# Fitting an antibody to a basic, aromatic face of ribosomal protein S15

A surface that mixes positive charges with exposed rings and aliphatic side chains poses a double problem: a binder must cover the nonpolar groups without stranding the polar ones away from water. The site considered here, a mostly helical face of the Mycoplasma 30S ribosomal protein S15, was of this kind, and the binder was an antibody Fv. All structures and outcomes came from computation, and none was measured in an experiment.

Target sequence: MSTQSSVNCGDYVFQLQSVWKQIKKLQVHLKQNKKDYYGKLALAKLLSKRRKFLNYLKSKSFDDYQKVIREQSSKSKVVSS

Starting design: VH: QVQLVQSGAEVKKPGASVKVSCKASGYTFTDSVMHWVRQAPGQGLEWMGYILAASGETKYHQNFKDRVTMTRDTSISTAYMELSRLRSDDTAVYYCARQDLSSDDLEQMTYWGQGTTVTVSS VL: DIVMSQSPSSLSASVGDRVTITCKSSQSLYYSPYKKNALAWYQQKPGKSPKLLIYWASTRASGVPDRFSGSGSGTDFTLTISSLQPEDFATYYCQQQLQDPTFGQGTKLEIK

Structure prediction before any mutation:
Amino acid sequence: MSTQSSVNCGDYVFQLQSVWKQIKKLQVHLKQNKKDYYGKLALAKLLSKRRKFLNYLKSKSFDDYQKVIREQSSKSKVVSS
Amino acid sequence: QVQLVQSGAEVKKPGASVKVSCKASGYTFTDSVMHWVRQAPGQGLEWMGYILAASGETKYHQNFKDRVTMTRDTSISTAYMELSRLRSDDTAVYYCARQDLSSDDLEQMTYWGQGTTVTVSS
Amino acid sequence: DIVMSQSPSSLSASVGDRVTITCKSSQSLYYSPYKKNALAWYQQKPGKSPKLLIYWASTRASGVPDRFSGSGSGTDFTLTISSLQPEDFATYYCQQQLQDPTFGQGTKLEIK
């Protein structure tokens, strides 16, 4: 039951962590490079990818989804402060 | 089969507002940027701004930022541009143009709507 | 804004001629992360919406005939039509996307 429902969920959690790291790095870059149009488009692409991965994870493992959301909200708060 | 279909021509008086729609089909609407570009009679192309379809984030050219509002409705794959306090020199053809975000190589305005003629006269 | 200046503003040519249109930007369009220049060319026929011809200065868009080519770097760019056809009567615009998009004023090409 749980094994079949969590197939590849660890891969999605890992990819979400990787995408989040890229998002944070690009946000720092764009704060210093406000005219970088292609950088802004790259950020939009990463945010869309994160949304798609989160939606899939939510449908397959709500517990893993909640853990990712909680972890990334904390790191987002730290970066913004 | 990417297609952008815009709303029909409009005739407005100075001081009024106009809202132009742009309905997208043949691609994932949220994987794109929608630009708005206008062209006055006999003139060149003038970029007005964009909206990110996924987030709704906008950027407006300085010349329009006090009068333009760009929105979208993702449930019907439609972008909107509203221009208020119209003047006679706002008479132009208004285009929506899609920029694809799903391909690393296609970051240009590859697909354009047919245009919407807005005429502002007293 | 990055200013885009095209030359000439208009020209007439015969079928079969080689035509060259130039575009100059007020600053370099080189985008170092991609090692390419953020410059595009569009064709617009009367009563029609613009059509993308060239992007990244020299890459031909899908379905564009190979008689169209783009070249240049930095601030100086060229669109070349190697053998002019009757259907090439149009206005041509250059456009930069290094920053918020801006267009050249256009070059009207008339076929004799």

Residues are numbered sequentially along each chain, without an antibody numbering scheme. On the target, loop residues Lys35 and Asp36 led into a helix bearing Tyr37, Tyr38 and Leu41, along with the basic Lys40, Lys45, Arg51 and Lys52. Each candidate was built on the current lead, initially the starting design, and compared with it.

## 1. Light-chain Y31W

In CDR-L1, light-chain Tyr31 lay against target Asp36 and Tyr38, hydrogen-bonding to Asp36 and the Gly39 backbone. Tryptophan in its place brought a large predicted loss. The candidate could not be placed reliably, but a bulkier ring without the hydroxyl probably could not reproduce those bonds.

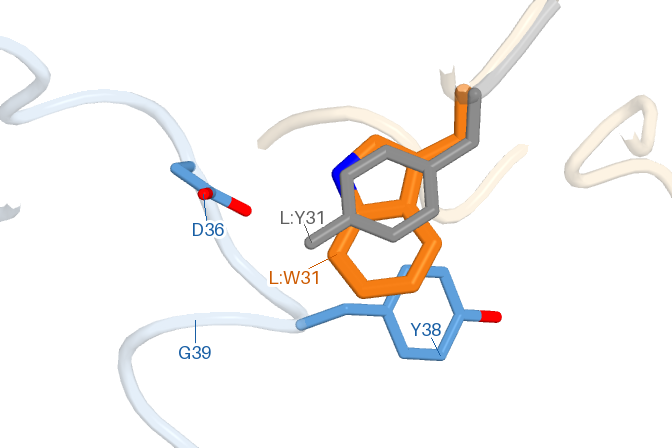
Light-chain Y31W laid onto the lead's pose, with the old side chain gray, the new one orange, and target Asp36, Tyr38 and Gly39 blue. Only one of the repeated predictions is pictured each time, with dashes for its possible hydrogen bonds; the text follows the consensus of the predictions, so the two can differ.

## 2. Light-chain Q99M

Methionine replaced light-chain Gln99 of CDR-L3, which rested against target Lys35. The modelled interaction got weaker, and the new contacts were uncertain. A polar amide may suit the surroundings of a charged lysine better than a thioether does.

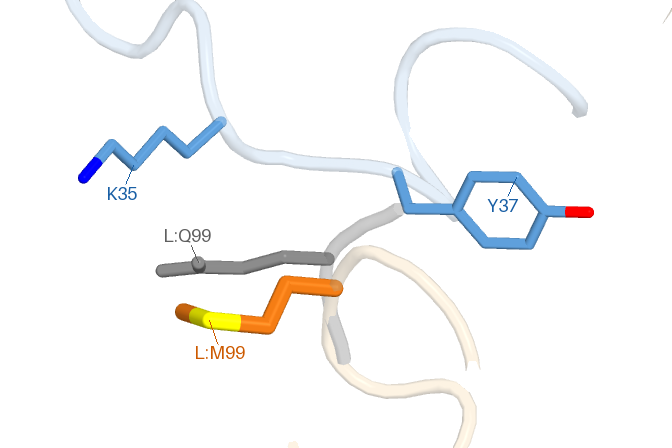
Light-chain Q99M with target Lys35 and Tyr37.

## 3. Light-chain A38Y

Light-chain Ala38 in CDR-L1, whose methyl group met target Tyr38, became tyrosine. The modelled interface deteriorated sharply. No dependable arrangement emerged, though a likely explanation is that the added ring crowded the space occupied by the target's own.

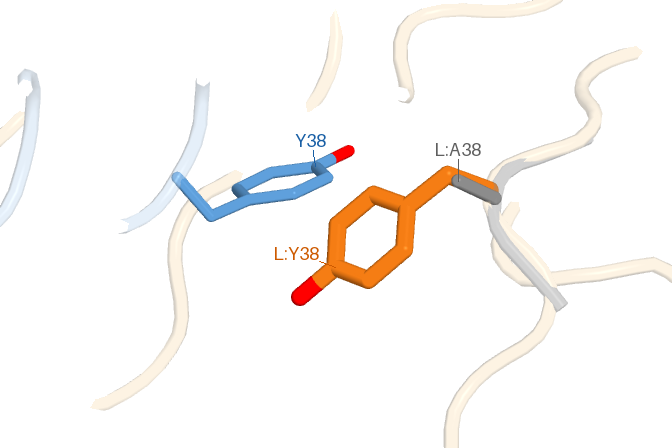
Light-chain A38Y superimposed on the lead's pose, with target Tyr38.

## 4. Light-chain Y31I

This mutation put isoleucine where light-chain Tyr31 had engaged target Asp36, Tyr38 and Gly39. It was computed to be strongly unfavorable. The geometry was unresolved, but the result suggested that hydrophobic bulk could not substitute for a flat, hydrogen-bonding phenol.

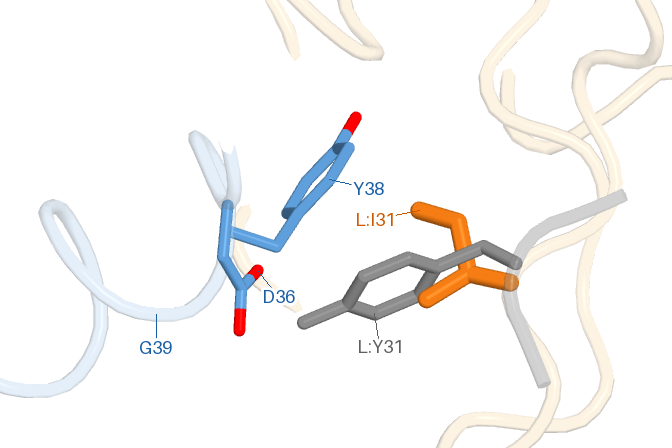
Light-chain Y31I with target Asp36, Tyr38 and Gly39.

## 5. Heavy-chain Q99L

Heavy-chain Gln99 in CDR-H3 hydrogen-bonded to target Tyr37. Changing it to leucine gave a predicted loss, with no trustworthy placement. Leucine is similar in size but lacks the amide, so it may have deprived the target tyrosine of a polar partner.

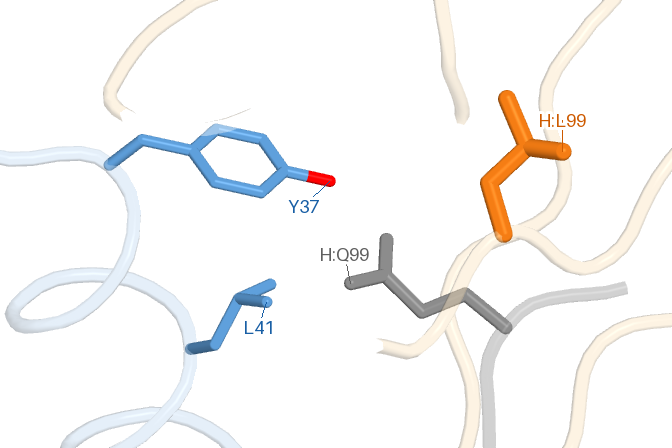
Heavy-chain Q99L overlaid on the lead's pose, with target Tyr37 and Leu41.

## 6. Heavy-chain A54V and light-chain Y31T

Valine replaced heavy-chain Ala54 of CDR-H2, which grazed target Arg51, while threonine replaced light-chain Tyr31 beside target Asp36, Tyr38 and Gly39. Together they weakened the modelled interaction and left the pose in doubt. Threonine's hydroxyl probably could not reach as far as tyrosine's, although neither mutation's share could be isolated.

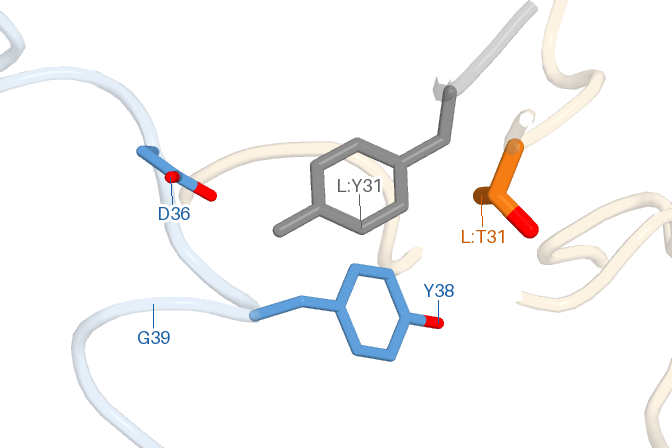
Light-chain Y31T with target Asp36, Tyr38 and Gly39.

## 7. Heavy-chain D31E and light-chain Q99L

Heavy-chain Asp31 in CDR-H1 hydrogen-bonded to target Ser48 and formed a salt bridge with Lys52, while light-chain Gln99 touched target Lys35. With glutamate and leucine in their respective places, the modelled interface deteriorated. The new contacts could not be established. The longer acid may have been misaligned, the lost amide may have mattered, or both.

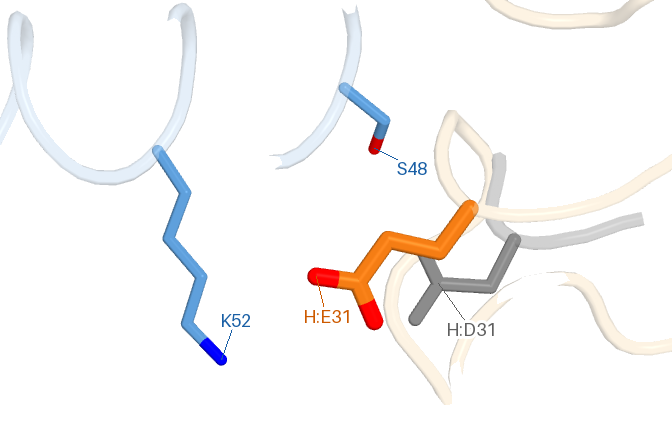
Heavy-chain D31E with target Ser48 and Lys52.

## 8. Light-chain Y31K

Lysine took the place of light-chain Tyr31, the partner of target Asp36, Tyr38 and Gly39. The modelled interaction became much weaker, and no convincing complex resulted. Although lysine could in principle pair with Asp36, a flexible cation was presumably a poor substitute for a rigid ring on this already basic surface.

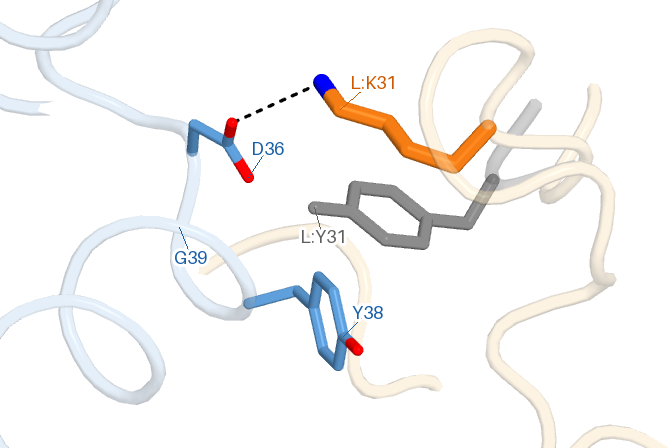
Light-chain Y31K with target Asp36, Tyr38 and Gly39.

## 9. Heavy-chain S102N

Heavy-chain Ser102 in CDR-H3, in marginal contact with target Lys45, became asparagine. The prediction was essentially unchanged, so the starting design remained the current lead. Asn102 did hydrogen-bond to target Lys52, but such a bond may only repay the cost of displacing water from its partners.

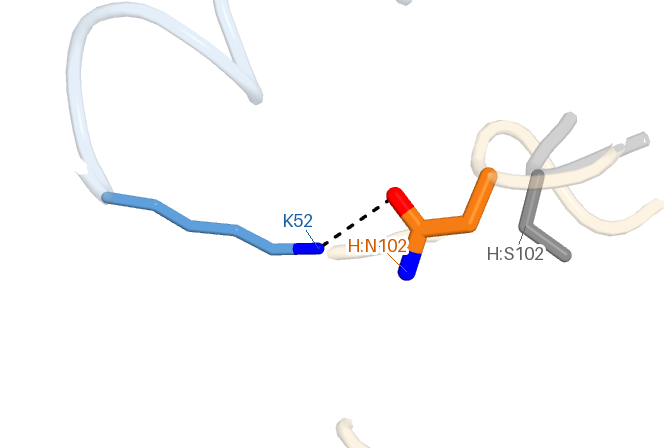
Heavy-chain S102N with target Lys52.

## 10. Heavy-chain L52I

In CDR-H2, heavy-chain Leu52 sat against target Ala44. Its exchange for isoleucine was computed to be about neutral and was not kept. Ile52 met the same alanine, suggesting that this nonpolar contact tolerated either branching pattern.

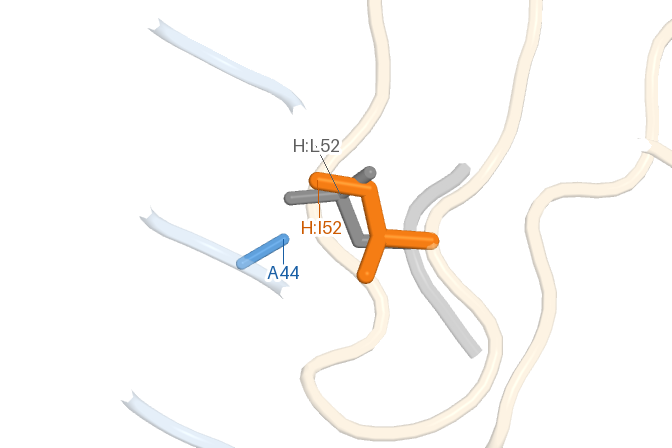
Heavy-chain L52I with target Ala44.

## 11. Heavy-chain T30Y and light-chain Y31F

Heavy-chain Thr30 of CDR-H1, which brushed target Ser48 and Arg51, became tyrosine, and light-chain Tyr31, hydrogen-bonded to target Asp36 and Gly39, became phenylalanine. A large predicted loss followed, without a reliable structure. Phenylalanine retains the ring and drops only the hydroxyl, which pointed to that group's importance, but the added bulk at heavy-chain position 30 could also have been responsible.

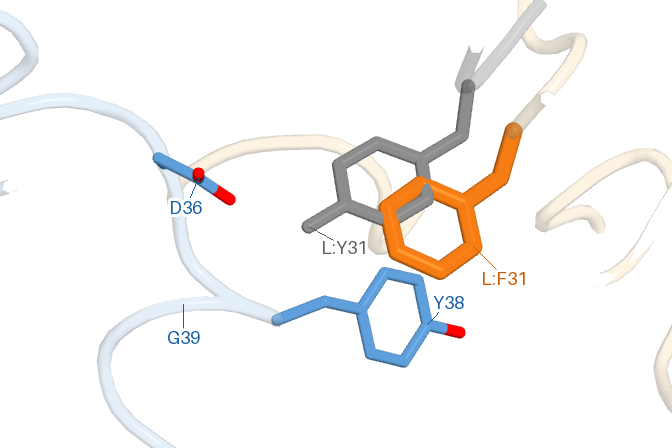
Light-chain Y31F with target Asp36, Tyr38 and Gly39.

## 12. Heavy-chain T30I and H35Y

Isoleucine replaced heavy-chain Thr30 at the fringe of target Ser48 and Arg51, and tyrosine replaced heavy-chain His35, a CDR-H1 hydrogen-bond partner of target Tyr37. The pair was computed to be unfavorable, and its contacts remained unclear. The larger ring may have disrupted the bond to Tyr37, though neither mutation was examined alone.

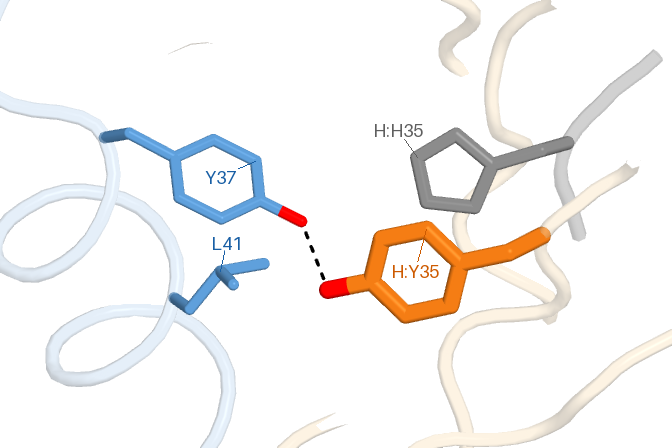
Heavy-chain H35Y with target Tyr37 and Leu41.

## 13. Heavy-chain S102P

Proline was substituted for heavy-chain Ser102, which only just reached target Lys45. The modelled interaction weakened. With no secure pose to inspect, one plausible reading is that proline's constrained backbone distorted CDR-H3, whereas asparagine had left it free to settle.

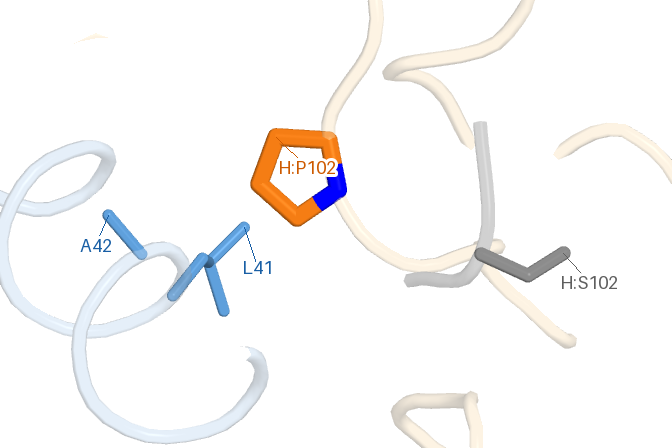
Heavy-chain S102P laid onto the lead's pose, with target Leu41 and Ala42.

## 14. Heavy-chain D31E and Y50I

Heavy-chain Asp31, the partner of target Ser48 and Lys52, became glutamate, while heavy-chain Tyr50 of CDR-H2, which leaned on target Tyr37, became isoleucine. The result was a predicted loss with uncertain geometry. Removing the ring may have loosened the packing around Tyr37, but D31E had also appeared in the unfavorable candidate 7, so the cause stayed ambiguous.

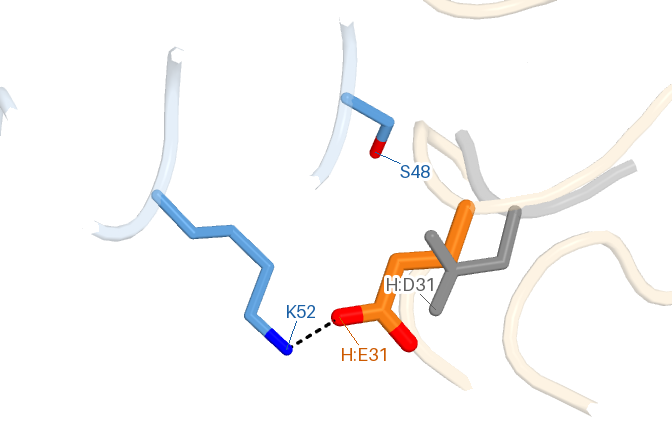
Heavy-chain D31E alongside target Ser48 and Lys52.

## 15. Heavy-chain A54D

Aspartate replaced heavy-chain Ala54, which made only glancing contact with target Arg51. The modelled interface improved, and this candidate became the current lead. Asp54 lay against Arg51 and formed a salt bridge with it. The benefit probably came from supplying a complementary charge where a methyl group had offered little.

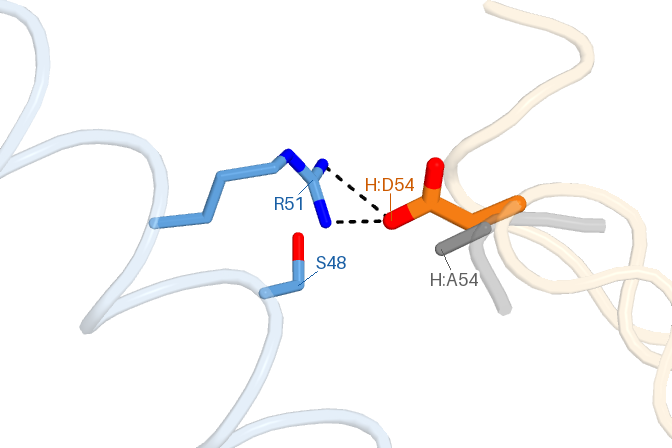
Heavy-chain A54D with target Ser48 and Arg51.

## 16. Light-chain Y31P

On the lead carrying heavy-chain A54D, proline replaced light-chain Tyr31 next to target Asp36, Tyr38 and Gly39. The mutation was computed to be unfavorable and was dropped.

Pro31 made no lasting contact with the target. Elsewhere, heavy-chain Glu57 gained a salt bridge to target Lys40, and heavy-chain Lys59 no longer sat near that like charge. Heavy-chain Leu106 met target Leu41, and light-chain Tyr34 met target Tyr38. These adjustments apparently did not make up for the missing tyrosine.

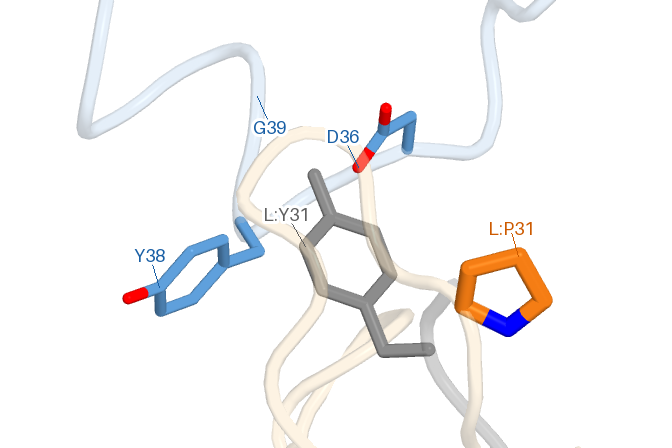
Light-chain Y31P with target Asp36, Tyr38 and Gly39.

## 17. Heavy-chain L106F

Heavy-chain Leu106 in CDR-H3 had no consistent target contact in the current lead. With phenylalanine there, the modelled interaction got stronger, and the mutation was carried forward alongside A54D. Phe106 nestled against target Tyr38, Leu41, Ala42 and Lys45. Its broad ring probably covered a patch across successive helical turns that leucine filled poorly; even lysine can contribute to such a patch through its methylene groups.

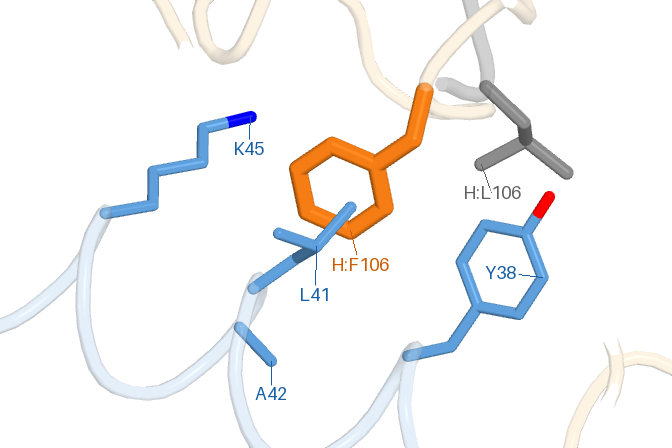
Heavy-chain L106F with target Tyr38, Leu41, Ala42 and Lys45.

## 18. Heavy-chain S102T and Q108G

Within CDR-H3, heavy-chain Ser102, lightly touching target Lys45, became threonine, and heavy-chain Gln108, hydrogen-bonded to target Tyr38, became glycine. The combination brought a predicted gain and became the current lead.

Thr102 made a backbone hydrogen bond to target Lys45. Gly108 had no persistent target contact, and light-chain Gln97 lost a hydrogen bond to target Tyr37, so the contacts alone did not explain the result. A branched threonine and a flexible glycine may have let the loop settle more comfortably, but neither could be credited separately.

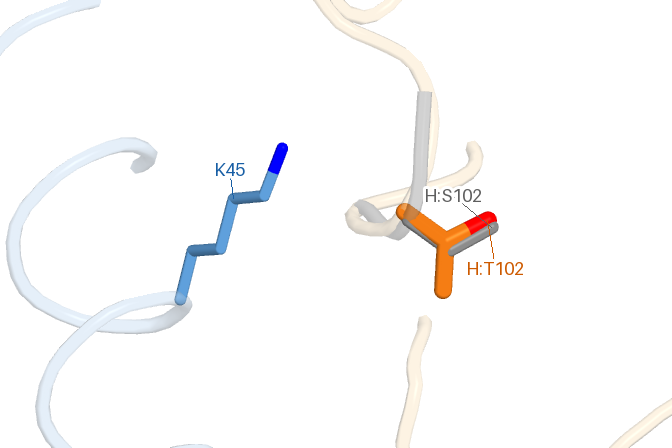
Heavy-chain S102T with target Lys45.

## The resulting design

Candidate 18 was the best overall, carrying heavy-chain A54D, S102T, L106F and Q108G with an unchanged light chain. Its predicted gain over the start was large, and its interface was modelled with moderate confidence.

Final sequence: VH: QVQLVQSGAEVKKPGASVKVSCKASGYTFTDSVMHWVRQAPGQGLEWMGYILADSGETKYHQNFKDRVTMTRDTSISTAYMELSRLRSDDTAVYYCARQDLTSDDFEGMTYWGQGTTVTVSS VL: DIVMSQSPSSLSASVGDRVTITCKSSQSLYYSPYKKNALAWYQQKPGKSPKLLIYWASTRASGVPDRFSGSGSGTDFTLTISSLQPEDFATYYCQQQLQDPTFGQGTKLEIK

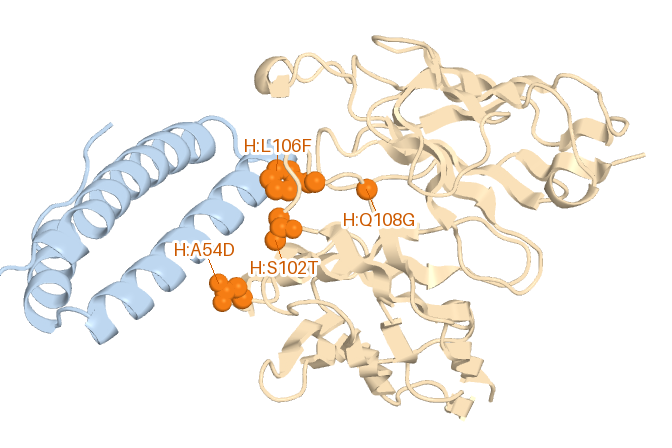
The whole final complex, with the target pale blue, the binder pale orange, and side chains that differ from the start as orange spheres.

## What this target wants from a binder

The predictions favored a mixed aromatic and polar enclosure around the target's tyrosines. Target Tyr37 was held by hydrogen bonds with heavy-chain His35 and Gln99, packing from heavy-chain Tyr50 and light-chain Gln97, and a backbone pairing with light-chain Leu98. Target Tyr38 lay among light-chain Tyr31, Trp56 and Gln97 and heavy-chain Phe106, whose ring also covered the adjoining helix. Tyrosine at light-chain position 31 had the broadest support, since every candidate that replaced it incurred a predicted loss.

At the basic end of the site, the models favored short acids, with heavy-chain Asp31 facing target Lys52 and heavy-chain Asp54 facing target Arg51. Heavy-chain position 52 accepted leucine or isoleucine, and position 102 accepted small polar residues, with threonine favored in combination with glycine at 108. Heavy-chain Lys59 remained near target Lys40, a possible repulsion whose cost was not isolated.

The predictions argued against a large ring at light-chain position 38, proline at heavy-chain position 102, and nonpolar replacements for Gln99 in either chain. Overall, they favored preserving the polar contacts around target Asp36 and Tyr37 while adding a matching charge or a well-fitting ring where the binder had made little contact.